Biochemist: The target is a winged helix-turn-helix transcriptional regulator, and the binder is a nanobody.

Target sequence: MKKIKYGAFCELYGKSLRNRALEYVLELNRLDFAVGDLAREIGISRPKAYQIIGELEKEELVRKSRIVGGTQLYVLNETDGRVKILRKAFRECLKSVMEYHEAGKIALSA

Starting nanobody: QVQLVETGGGLVQPGGSLRLSCTASGFIFSSYAMTWYRQAPGKQRELVAVITSTGISGNYTDSVRGRFTISRDNTKNMVYLQMNSLKPEDTAVYYCNVLGTDSWGQGTQVTVSS

The two are predicted to dock like this:
């Protein structure tokens, strides 16, 4: 089993493949993405990535954006109120971790 | 304190290339996604590219896709933007930024002019 690298969002809200996928999508700063790129980034199979994105789409957290070269792209559904909350939470999570690092409260070996 | 220093800008003819660099310090660089933005005179700052904290995935706004490549070196705390096939509409000040923060450098001027 490959180890999944979880960032600050996942460390706070839960270490799940769903949250890692959300973290990836939030890191893209509202750019759209191919499901295969998500799979490669987080280290999961393409079928698993399609399953996760399908669930997020059914929940209306992501939506289809466009087709490029025969590949369907997806993007955050930015008009959804829950997505707005997720984006704010993501930003605050990153700012909090950065503030702790500057104050010397959290040491991370890289 | 987060510090970001952009370098590598300059004057170039249409069709030319430039490589921008961003030196980052004051935070654990490998924990954060990094972005390039640009701002042309009289326009709002716009996103150009993003690279994930791991450096595995880069993505781009449509106007630069296929021409620009974002990369990073987490051992040197550097972010790069390779800009090929430059066009006059790419003329702007380019900034790197830590995703989710208001930390900005002074930017580096790119001018594409015949």
């Amino acid at each position: 089993m490959k180890k999944i690298k979880y960032g600050a969002f996942c460390e706070l809200y839960g270490k799940s493949l769903r949250n890692r996928a959300l973290e990836y999508v939030l890191e893209l700063n509202r750019l759209d993405f191919a499901v295969g790129d998500l799979a490669r980034e987080i280290g999961i199979s393409r079928p698993k990535a399609y399953q996760i994105i399908g669930e997020l789409e059914k929940e209306e957290l992501v939506r289809k954006s466009r087709i490029v070269g025969g590949t369907q792209l997806y993007v955050l559904n930015e008009t959804d109120g829950r997505v707005k909350i997720l984006r704010k939470a993501f930003r605050e999570c990153l700012k909090s971790v950065m503030e702790y690092h500057e104050a010397g409260k959290i040491a991370l070996s890289a | 304190q987060v510090q970001l220093v952009e370098t590598g800008g300059g004057l170039v003819q249409p069709g030319g290339s430039l490589r921008l660099s961003c030196t980052a310090s004051g935070f654990i660089f490998s924990s954060y996604a990094m972005t390039w933005y640009r701002q042309a005179p009289g326009k709002q700052r716009e996103l150009v590219a993003v690279i994930t904290s791991t450096g595995i995935s880069g993505n781009y706004t449509d106007s630069v896709r296929g021409r620009f490549t974002i990369s990073r070196d987490n051992t040197k705390n550097m972010v790069y933007l390779q800009m090929n096939s430059l066009k006059p509409e790419d003329t702007a000040v380019y900034y790197c930024n830590v995703l989710g923060t208001d930390s900005w450098g002074q930017g580096t001027q790119v001018t594409v002019s015949s």

Where do they meet?

Structural biologist: The nanobody's CDR2 lies against target Tyr24, Glu27, Leu28 and Glu41, all in helices, while its framework reaches the target loop carrying Asn29 and Leu31. CDR1 covers another helical stretch, at target Leu94, Met98 and His101, and CDR3 spans the two patches. Numbering is sequential along each chain. All structures and binding changes here are computed predictions, not measurements.

Biochemist: What does Y32F+V50F do?

Structural biologist: It scores below the starting design, which remains our reference, the best so far. In CDR1, Phe32 keeps touching target Leu94 and Met98 and adds Val97, but loses tyrosine's hydrogen bond to the Met98 backbone. In CDR2, Phe50 spreads from target Leu28 to Glu27 and Leu31. Either the missing hydroxyl or the added bulk could be responsible.

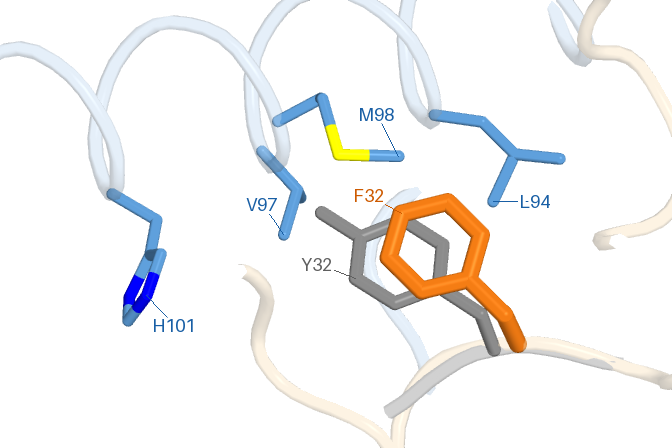
Y32F beside target Leu94, Val97, Met98 and His101, with the old side chain gray, the new one orange and target residues blue. Each close-up shows one of several predicted models, with close polar atoms joined by dashes; the description keeps to bonds found in a majority of the models.

Biochemist: And G100F, in CDR3?

Structural biologist: That is a predicted gain, and it becomes the reference. Glycine only grazes the target, whereas the phenyl ring rests against target Phe90 and Arg91, probably covering surface that was left exposed. Binder Tyr32 also gains a hydrogen bond to the target's Leu94 backbone.

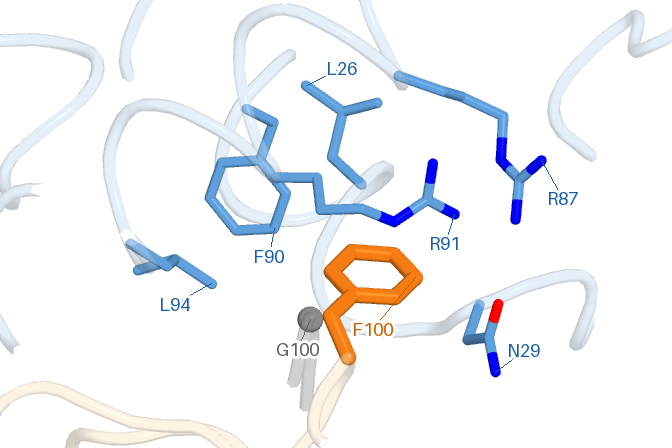
G100F with target Arg87, Phe90, Arg91 and Leu94.

Biochemist: How does S57T, in CDR2, fare?

Structural biologist: It is predicted to weaken binding. Threonine keeps serine's hydrogen bonds to target Glu41 and adds contact with Asp37, so the contacts don't explain the loss.

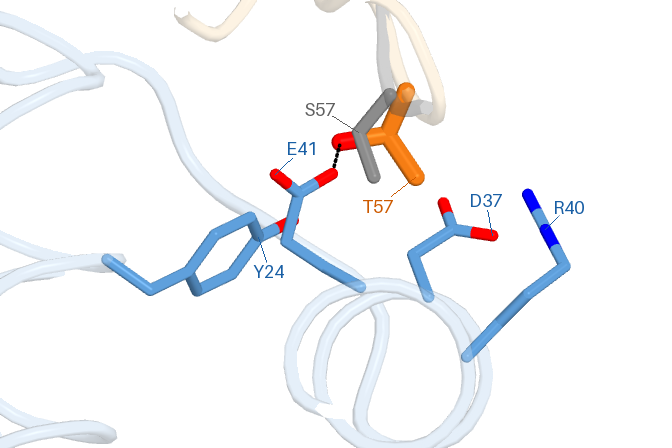
S57T with target Tyr24, Asp37, Arg40 and Glu41.

Biochemist: What about T52R, in the same loop?

Structural biologist: This variant scores far below the reference. Arginine still lies against target Tyr24 and Glu41, replacing threonine's hydrogen bond to Glu41 with a salt bridge. However, binder Ser53 loses its hydrogen bonds to target Glu27. The long side chain may disturb its neighbors more than the charge pairing can repay.

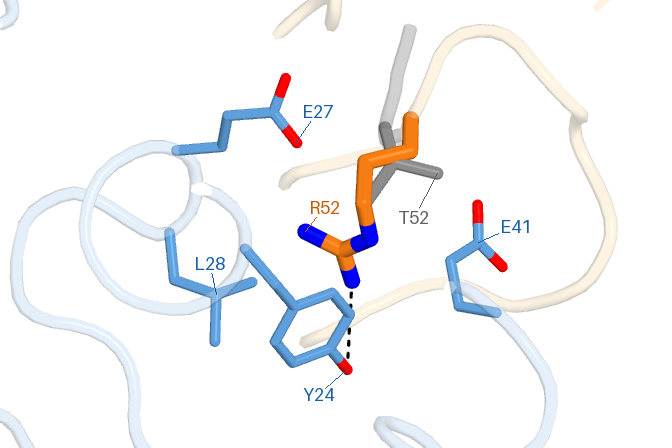
T52R among target Tyr24, Glu27, Leu28 and Glu41.

Biochemist: And N59Q, also in CDR2?

Structural biologist: It is predicted to strengthen binding and is carried forward. Asparagine touches target Leu31 and hydrogen-bonds to the Asp32 backbone. Glutamine, one methylene longer, bonds to target Asp37 instead and nestles against Leu28, Leu31 and Phe33. The extra reach seems to suit both its polar tip and its nonpolar stem.

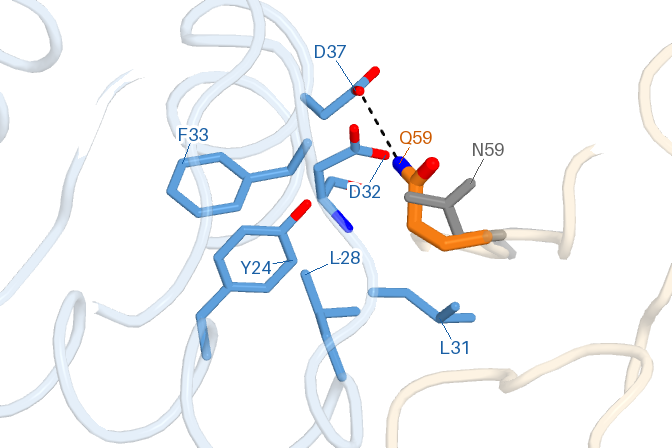
N59Q with target Leu28, Leu31, Asp32, Phe33 and Asp37.

Biochemist: What happens with F100I?

Structural biologist: A predicted loss. In the reference, the ring meets target Arg87, Phe90 and Arg91. Isoleucine keeps Arg91 but otherwise shifts to target Leu94, Lys95 and Met98. Being hydrophobic is apparently not enough, and the ring's reach toward Phe90 may matter.

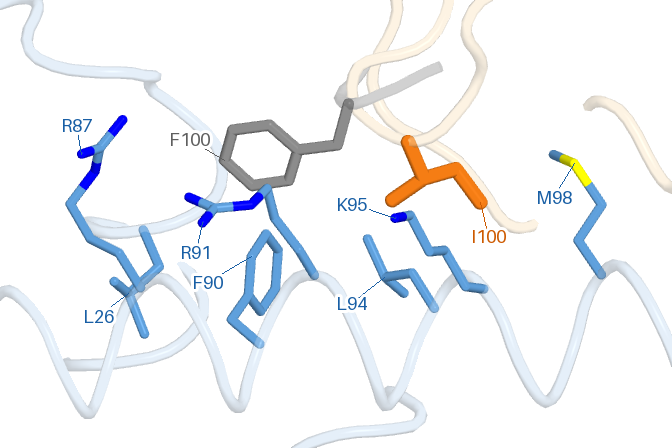
F100I with target Arg87, Phe90, Arg91, Leu94, Lys95 and Met98.

Biochemist: How about Y32F+I56V?

Structural biologist: It scores about level with the reference and is not kept. Phe32 loses the hydrogen bonds to the target backbone at Leu94 and Met98 but preserves the packing. In CDR2, Val56 touches target Arg40 and Glu41, as isoleucine does. This casts suspicion on V50F in the earlier pair, though no variant isolates it.

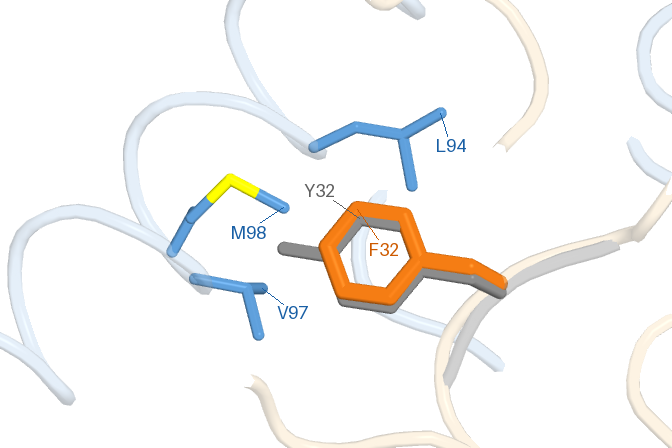
Y32F beside target Leu94, Val97 and Met98.

Biochemist: And I56T?

Structural biologist: That brings a large predicted loss. Threonine trades isoleucine's packing against target Arg40 and Glu41 for a hydrogen bond to Glu41. Since the similarly sized valine is tolerated in the previous pair, this position probably needs a nonpolar surface against the carbon stems of those charged residues.

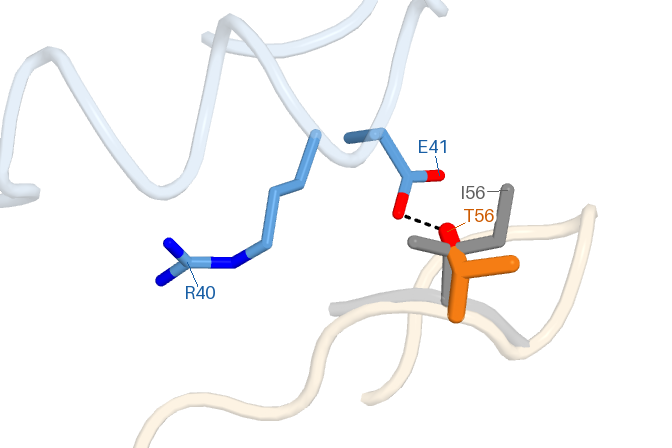
I56T beside target Arg40 and Glu41.

Biochemist: What does G26A do in CDR1?

Structural biologist: Predicted binding is essentially unchanged, so glycine stays. It only brushes target His101 and Glu102, and alanine adds just a glancing approach to Lys105.

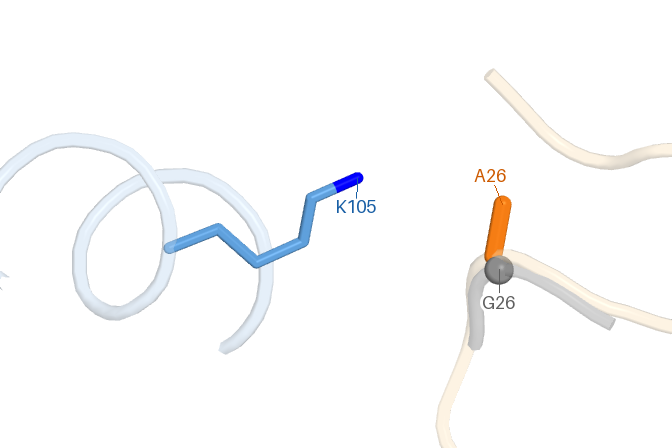
G26A with target Lys105.

Biochemist: And L99W, in CDR3?

Structural biologist: It scores below the reference. Leucine sits against target Glu27 and Asn29, while tryptophan keeps Asn29 but leaves Glu27 for Phe90 and Arg91. Binder Tyr32 also loses its bond to target Leu94 and its contact with Val97. The indole may be competing for surface that binder Phe100 already uses.

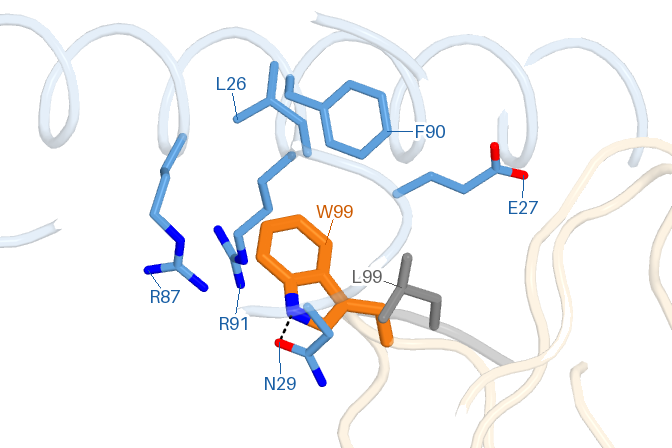
L99W with target Glu27, Asn29, Phe90 and Arg91.

Biochemist: How does F100D compare?

Structural biologist: Binding is predicted to weaken. The ring's contacts with target Arg87, Phe90 and Arg91 give way to a faint touch on Arg91. Despite the nearby arginines, aspartate forms no salt bridge.

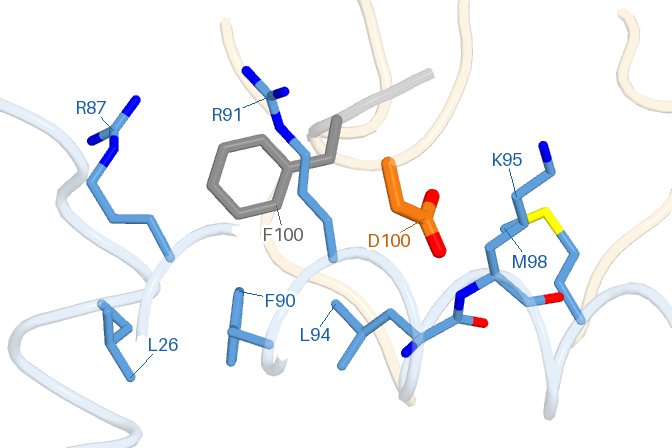
F100D with target Arg87, Phe90, Arg91 and Leu94.

Biochemist: And F100E?

Structural biologist: Also a predicted loss. Glutamate hydrogen-bonds to target Asn29 but gives up the ring's packing, and binder Leu99 loses contact with target Glu27 and Asn29. Neither acid appears able to replace a broad aromatic face.

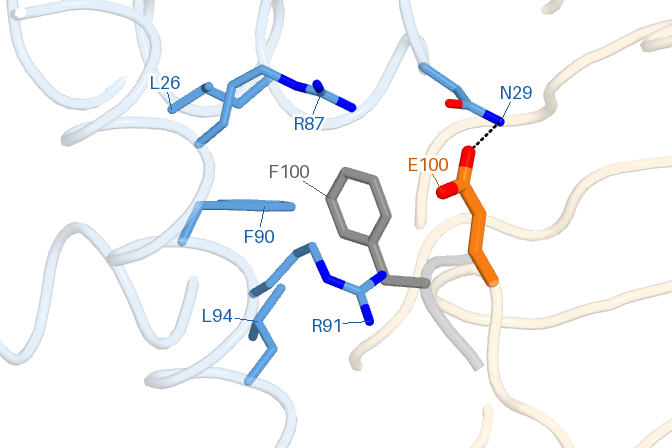
F100E with target Asn29, Arg87, Phe90 and Arg91.

Biochemist: What about I28P+S57T?

Structural biologist: The pair scores above the reference, and both substitutions are kept. In CDR1, Pro28 retains isoleucine's contact with target His101, adds Val97 and may stiffen the loop. Thr57 keeps the hydrogen bonds to target Glu41 while exchanging contact with Tyr24 for Arg40. S57T alone scores below an earlier reference, which hints at proline, but the background differs and I28P never appears alone, so the credit stays with the pair.

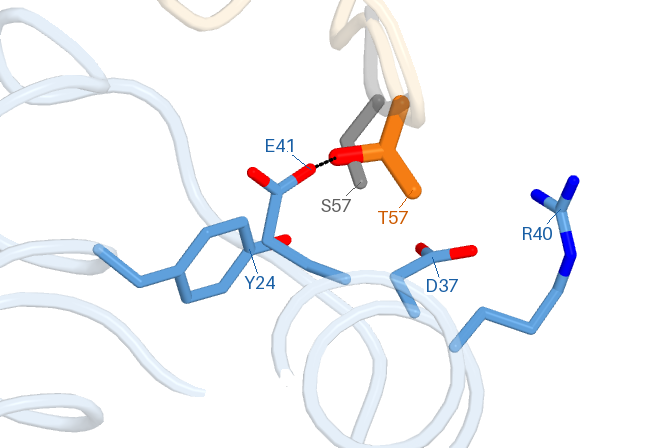
S57T beside target Tyr24, Asp37, Arg40 and Glu41.

Biochemist: And Y32H+A33S, both in CDR1?

Structural biologist: Together they give a predicted loss. His32 still touches target Leu94, Val97 and Met98 but lacks tyrosine's bonds to the backbone. Ser33 replaces alanine's packing against target Glu27 with hydrogen bonds to it. New hydrogen bonds need not repay the cost of shedding water, though either substitution could be at fault.

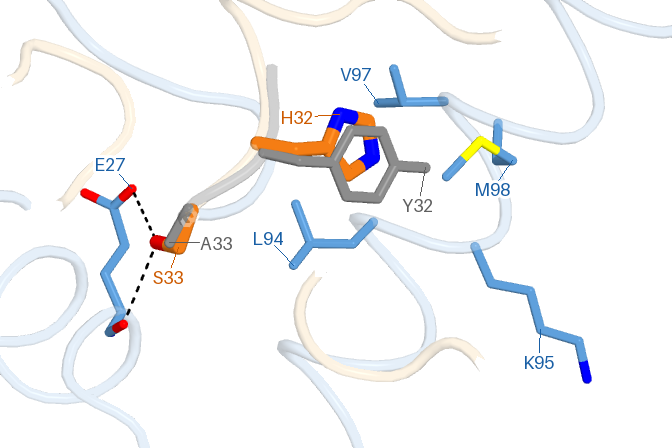
Y32H+A33S with target Glu27, Leu94, Val97 and Met98.

Biochemist: What does F27V do?

Structural biologist: It scores about the same, and the reference stands. Valine maintains this CDR1 position's contact with target Met98, and binder Pro28 now touches that methionine too, so the ring seems dispensable here.

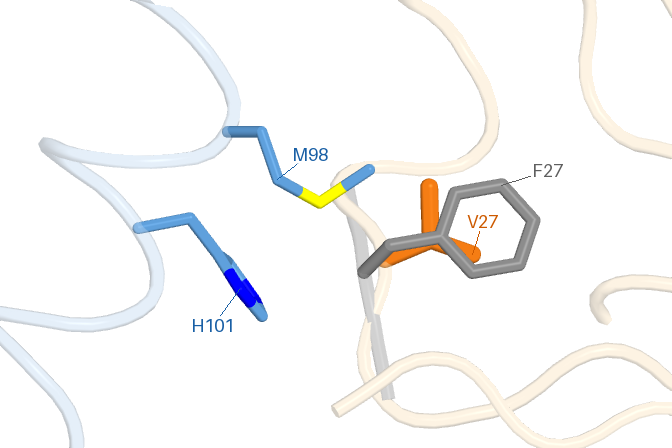
F27V beside target Met98 and His101.

Biochemist: And G26L?

Structural biologist: There is no clear predicted change, so it is not adopted. Like glycine, leucine merely skims target His101 and Glu102, and it scarcely reaches Lys105. The position appears to lie at the rim of the interface.

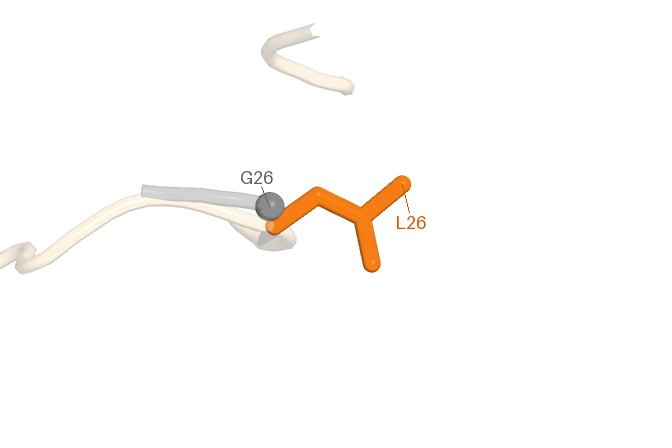
G26L, with no target residue close enough to be drawn.

Biochemist: Which design comes out best overall?

Structural biologist: The one carrying I28P+S57T+N59Q+G100F. It scores far above the start, and its interface is predicted with confidence.

Its sequence: QVQLVETGGGLVQPGGSLRLSCTASGFPFSSYAMTWYRQAPGKQRELVAVITSTGITGQYTDSVRGRFTISRDNTKNMVYLQMNSLKPEDTAVYYCNVLFTDSWGQGTQVTVSS

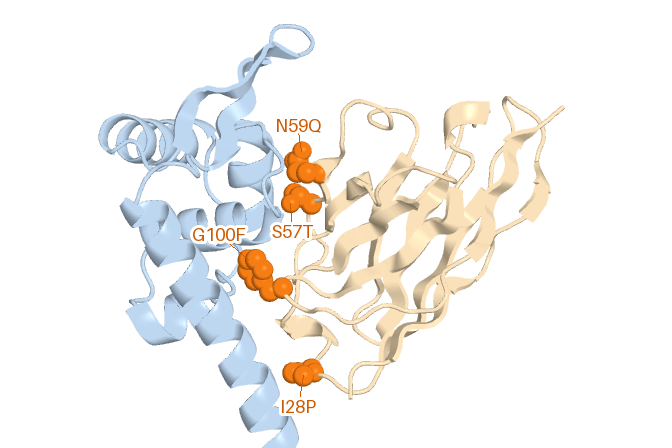
The final complex, with the target pale blue, the binder pale orange and the side chains that differ from the start as orange spheres.

Biochemist: So what does this target want from a binder?

Structural biologist: The predictions favor an aromatic ring at binder position 100, against target Phe90 and Arg91, and glutamine at 59, reaching target Asp37 across Leu28, Leu31 and Phe33. Around target Glu41 and Glu27, they favor keeping the binder's small hydrogen-bonding Thr52, Ser53 and Thr54, with a nonpolar residue at 56. Binder Pro28 and Thr57 are favored together. Binder Tyr32 covers target Leu94, Val97 and Met98, and binder Leu99 covers target Glu27 and Asn29, while binder positions 26 and 27 look tolerant.

They disfavor arginine at 52, threonine at 56, tryptophan at 99, and isoleucine or an acid at 100, as well as Y32F+V50F and Y32H+A33S. In these models, a new polar bond is generally a poor trade when it costs existing packing or a neighbor's hydrogen bonds.